Biochemist: The target is the FAD assembly factor SdhE from Chromatiaceae: MDHATAHLSGSSAIDEEEKRRLRWSCRRGLLELEHLLGGFLDTGFERLSPAERQAFTALLAEDDQRLNDWFFGRSLPCDPQRRALIARILAEVSVLPPPADP

The starting nanobody, numbered sequentially, is: QVQLQESGGGLVQAGGSLRLSCAASGTPPDIILWGWYRQAPGKEREFVAAITFQGETVYADSVKGRFTISRDNAKNTVYLQMNSLKPEDTAVYYCAVRGLDLEDGILLSYWGQGTQVTVSS

Structure prediction before any mutation:
């Protein structure tokens, strides 16, 4: 019965710790993957549903070679949700052109 | 380097249709994703539609069901068919490509100069 009282307190601190853990999980030996995954964590992750957030977290558990093959076109994952998530990451993590002359 | 040229923009009444084209020229990279983005005055640039080199398509929620992206690999061209246009779709539409630079293995993004789409009410 004590399990129900486990604490949801300090939601800001928990969110900050979760973001740090996810950011660490975005680190890669390949800079391009790190840029895509970290960029999406910064710009798109909060718009995901809870199920999609779990899918992103699971994607971060894959090794670099597998992610490289999926993101850069060598193969597709079998799961349609994972394919859609990868395409969304590629599309939404874009480099805007620099502003017109400074 | 790759150069992107958009065409097909213009003025159209609400409910109308336009078809945008984006032709790539130059030395293309290994293209990973080809997409359309738009920016209305005073707003941030937003994603519209994209197609991966494997053919997977993705759309922003605001255009899903109304816009269709397609690609012609033989012509190195991507298209955006825009149906049921609304005044909210008024923006400069940019074609973009993400690809690997074969020389450096670096992921790069290339952008067109944009084409104006204006939807009158």

Structural biologist: All structures and outcomes here are computed predictions, with no experimental confirmation.

Biochemist: In the first step, do the binder edits L33F, I106V and L107P improve predicted binding?

Structural biologist: No, it gets far worse, with no reliable pose. In the starting design, CDR1's L33 rests against target L90 and A91. In CDR3, L107 touches target E32, L36 and F72, while I106 only grazes E32. Phenylalanine may crowd its site and proline may distort the loop, but these effects can't be separated.

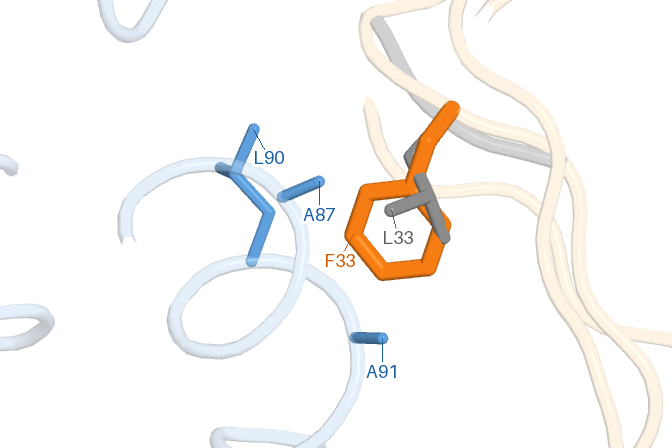
L33F overlaid on the earlier pose near target A87, L90 and A91, with the old side chain gray, the new one orange and target residues blue. Here and below, any dashes link polar atoms that lie close in one sampled model; the text goes by what most predictions agree on, which may be fewer bonds.

Biochemist: Might a variant with V58I, R98K and L107F be expected to bind more poorly?

Structural biologist: Yes, much poorer binding is expected, and its placement is uncertain. V58 in CDR2 originally meets target A87, and R98 in CDR3 hydrogen-bonds to the target's V93 backbone. These edits look conservative, yet lysine lacks arginine's reach and flat bonding group, and the other two add bulk.

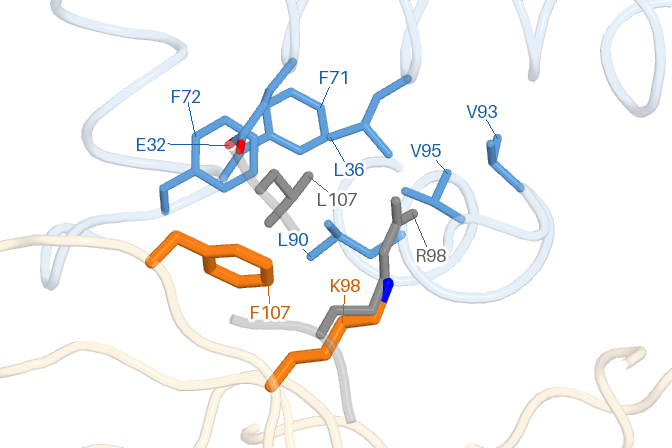
R98K and L107F near target E32, L36, F72, L90 and V93.

Biochemist: Is predicted binding lost with E56G and V58L?

Structural biologist: Yes, it declines sharply, leaving no trustworthy pose. Glycine cannot make the salt bridge from CDR2's E56 to target R83, and leucine changes the shape facing target A87. Either could matter.

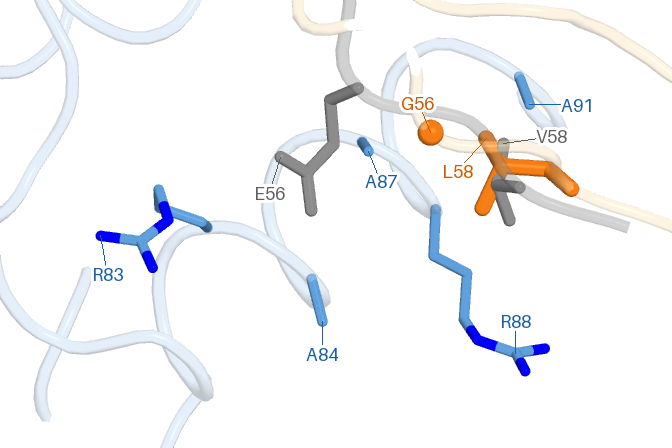
V58L and E56G near target R83, A84 and A87.

Biochemist: Do A50G, F53L and I106Y make the modelled binder stick better?

Structural biologist: No, predicted binding is worse, and the pose is unresolved. A50 and F53 in CDR2 only brush target A91 and R74, respectively, as I106 does E32. Such faint contacts don't explain the decline.

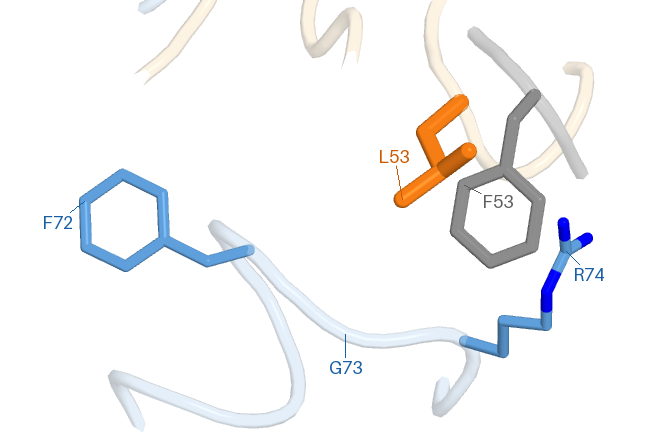
F53L near target F72, G73 and R74.

Biochemist: Would you expect weaker binding from I32V, F53N and S109K?

Structural biologist: No, it should bind better, and this becomes the running best. In CDR1, the smaller V32 keeps target F72 but releases L90, which binder R98 now lies against. N53 shifts from grazing target R74 to grazing F72 and G73. In CDR3, K109 reaches target V95, where serine had no steady partner. Lysine's length may help, though the gain belongs to the trio.

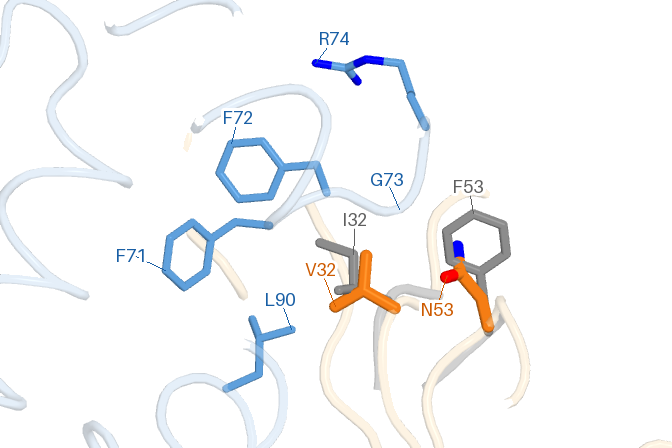
I32V and F53N near target F72, G73, R74 and L90.

Biochemist: On that design, do V32T, L33V and L107F cost predicted binding?

Structural biologist: Yes, heavily. The polar T32 hardly reaches target F72, and the shorter V33 keeps L90 but loses A91. F107 meets target L36 and F72 just as leucine does. Thinner hydrophobic packing from CDR1 is a plausible cause.

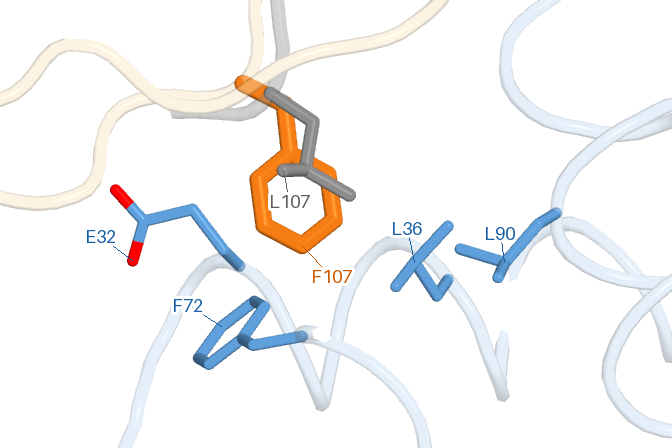
L107F near target E32, L36, F72 and L90.

Biochemist: Does I106K alone strengthen predicted binding?

Structural biologist: No, it stays roughly where it was, so the edit isn't kept. A positive charge near target E32 sounds attractive, but lysine only skims it, like isoleucine, and forms no salt bridge. Binder Q54 also loses its contact with target G73.

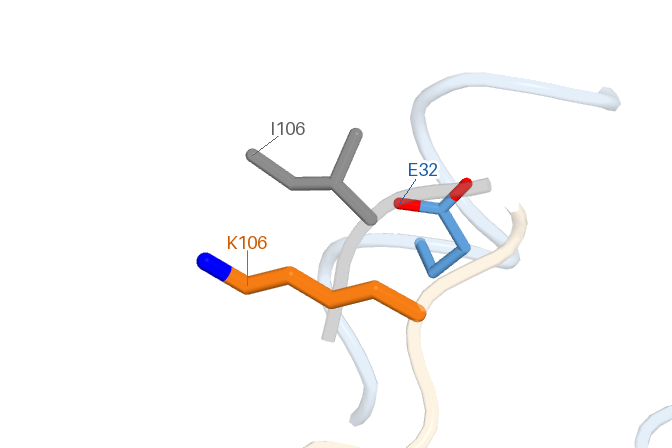
I106K beside target E32.

Biochemist: Might V32T, L33A and N53S be expected to weaken binding?

Structural biologist: Yes, a much weaker binder is predicted, with no dependable pose. Threonine adds polarity against target F72, alanine removes most of the side chain covering L90 and A91, and serine shortens a marginal contact. This again suggests that CDR1 needs its hydrophobic surface.

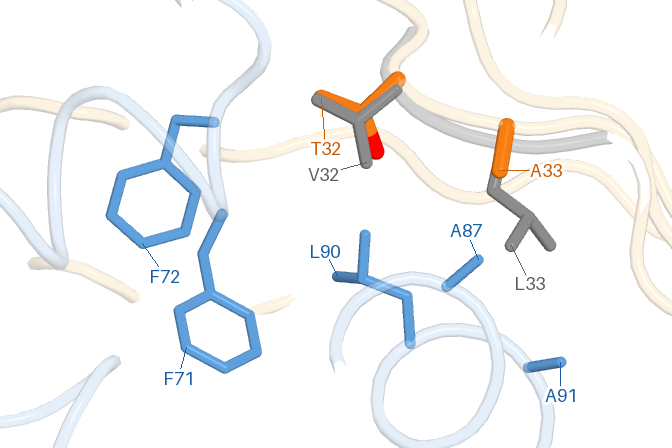
L33A and V32T overlaid on the earlier pose near target F72, L90 and A91.

Biochemist: Is modelled binding lost with V32F and V58A?

Structural biologist: Yes, it falls steeply. F32 touches target L90 as well as F72, and A58 still meets A87 and R88. However, binder L33 loses target A91, and R98 trades its packing and backbone hydrogen bond at target L90 for contacts with S94. The ring may displace its neighbours, although V58A could contribute.

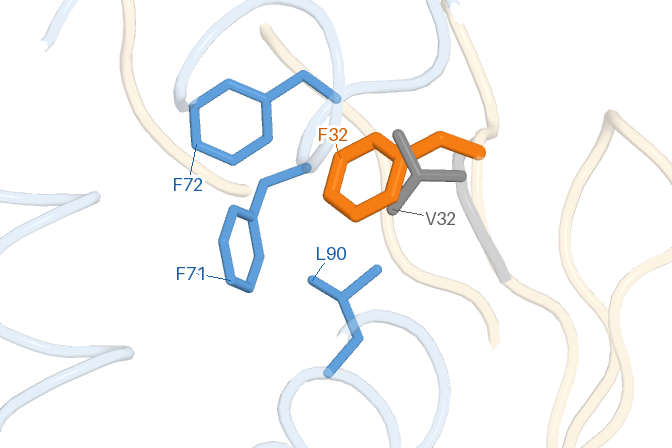
V32F near target F71, F72 and L90.

Biochemist: Does R98F by itself give a tighter predicted complex?

Structural biologist: No, predicted binding is far worse. Arginine hydrogen-bonds to the target backbone at L90 and V93 and lies along L90, whereas phenylalanine only rests against S94. Backbone carbonyls welcome hydrogen-bond donors, and this ring has none. As a lone edit, it is the clearest evidence that R98 matters.

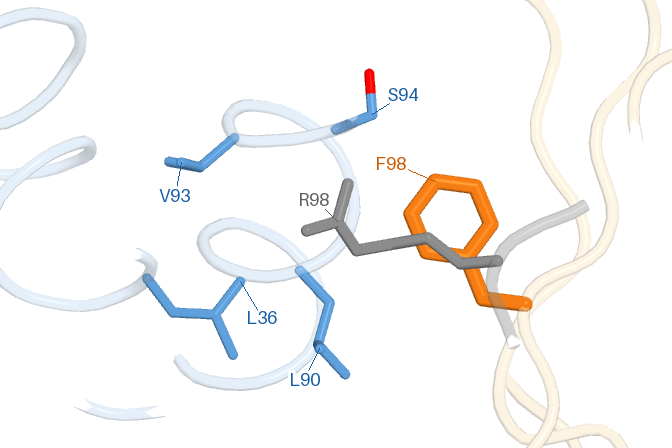
R98F near target L36, L90, V93 and S94.

Biochemist: Might the G105L variant be expected to bind more poorly?

Structural biologist: No, it should bind better, and it is the new running best. This CDR3 glycine scarcely touches target E32, while leucine settles against F72. Binder N53 also gains a hydrogen bond to the target's G73 backbone, although Q54 loses target G73 and V58 loses R88. Covering more of the aromatic ring probably helps.

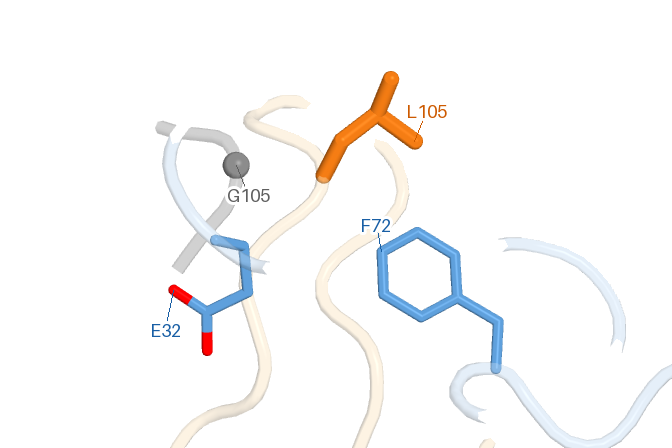
G105L near target E32 and F72.

Biochemist: With L105 in place, is predicted binding lost with V58I and R98M?

Structural biologist: Yes, by a wide margin. Methionine touches target L90 and S94 but cannot keep arginine's salt bridge to E32 or its hydrogen bond to the V93 backbone. I58 shifts from target A84 and A87 to A87 and R88. Binder Y37 gains a hydrogen bond to target S94, but V32 loses F72 and N53 loses G73. Given R98F, I suspect the missing arginine.

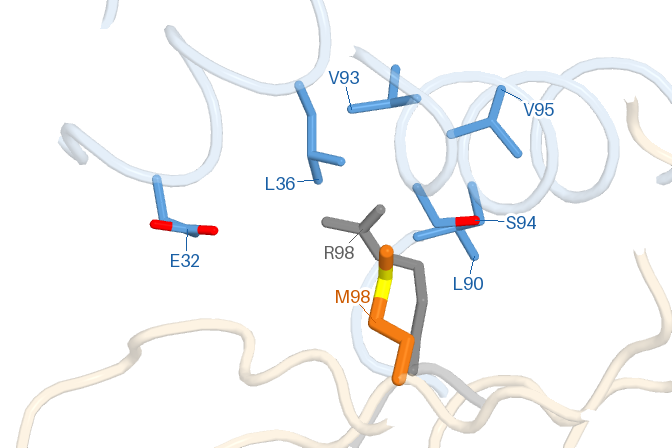
R98M near target E32, L90, V93 and S94.

Biochemist: Does K109E make the binder stick better in the prediction?

Structural biologist: No, it makes predicted binding worse. Lysine hydrogen-bonds to the target's S94 backbone, while glutamate bonds to S94 and the V95 backbone. Meanwhile, binder N53 loses its bond to target G73, and Q54 slips off S75. The local contacts don't explain the decline, though the charge reversal may shift the pose.

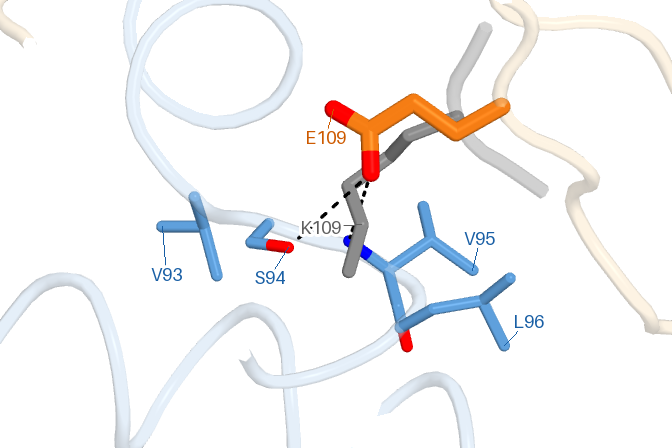
K109E near target V93, S94, V95 and L96.

Biochemist: Should L100Q with I106R be expected to bind more poorly?

Structural biologist: No, better binding is expected, and both join the running best. In CDR3, Q100 lies against target F72 as leucine did. R106 only brushes target E32 and F72, where isoleucine had sat against E32, and binder Q54 loses target S75. The contacts don't account for this gain. Polar side chains may suit these loop positions, although I106K made little difference earlier.

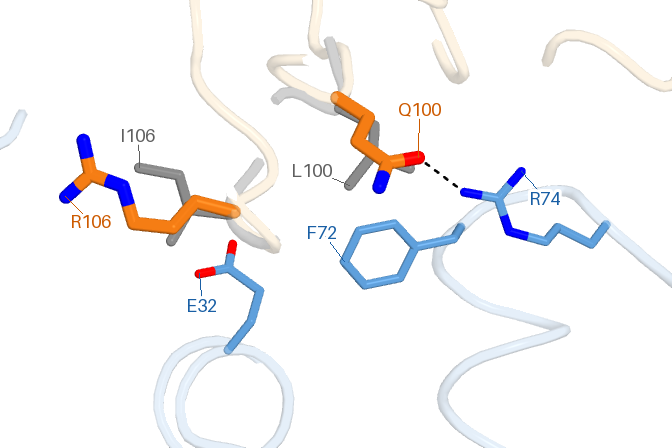
L100Q and I106R near target E32, F72 and R74.

Biochemist: Does predicted binding suffer with E56W, Q100D and R106N?

Structural biologist: Yes, severely, and no convincing pose emerges. E56 fits against target R83, A84 and A87, and bulky tryptophan cannot reproduce its salt bridge to R83. Aspartate puts a shorter, charged side chain by target F72, and asparagine removes a positive charge near E32. Any of these could contribute.

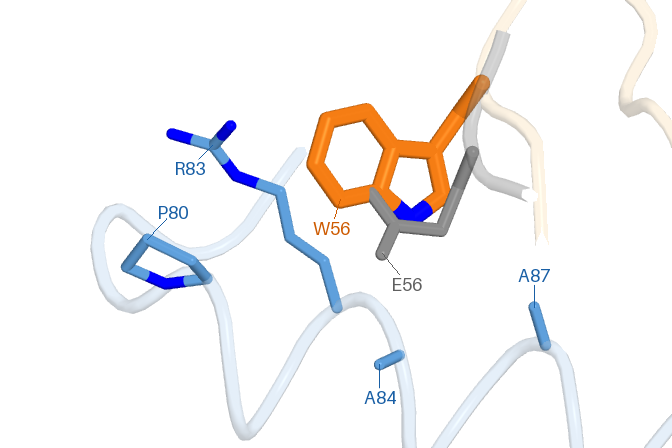
E56W near target P80, R83, A84 and A87.

Biochemist: On the design carrying Q100 and R106, do V58I and R98M improve predicted binding?

Structural biologist: No, it is again far worse. M98 touches target L90 and S94 but forfeits the E32 salt bridge and the hydrogen bond to L90's backbone. I58 again swaps target A84 for R88, and binder Q54 loses its bond to target G73. A new salt bridge from binder R106 to target D101 apparently doesn't compensate.

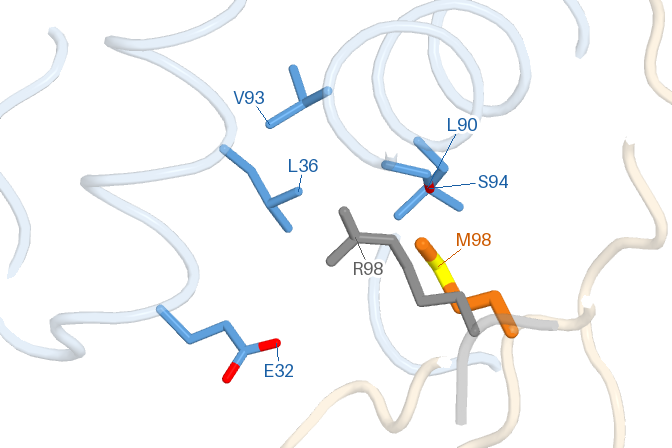
R98M near target E32, L36, L90 and S94.

Biochemist: Which design is best overall?

Structural biologist: The one carrying I32V, F53N, L100Q, G105L, I106R and S109K. It is predicted to bind far better than the start, with moderate confidence in its interface: QVQLQESGGGLVQAGGSLRLSCAASGTPPDIVLWGWYRQAPGKEREFVAAITNQGETVYADSVKGRFTISRDNAKNTVYLQMNSLKPEDTAVYYCAVRGQDLEDLRLLKYWGQGTQVTVSS

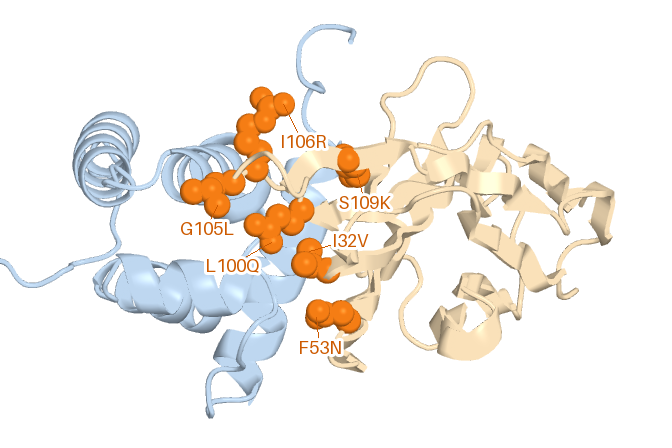
The final complex, with the target pale blue, the binder pale orange and side chains differing from the start as orange spheres.

Biochemist: What does this target want from a binder?

Structural biologist: The predictions favor hydrophobic cover with well-placed polar anchors. Around target F72, they favor a compact V32, leucines at 105 and 107, and a neutral Q100. Binder L33 covers target L90 and A91, with framework Y37 and F47 also meeting A91, while the modest V58 fits against A84 and A87.

The best-supported anchor is binder R98, which pairs with target E32 and donates a hydrogen bond to the L90 backbone. Binder E56 supplies the acid for target R83, Q54 bonds to the G73 backbone, and K109 reaches S94. Positions 53 and 106 accept polar side chains.

The predictions argue against replacing R98 or making 109 acidic. With less certainty, since those edits come in groups, they also disfavor removing the acid at 56, resizing 33 or 58, putting threonine or phenylalanine at 32, and putting proline or phenylalanine at 107.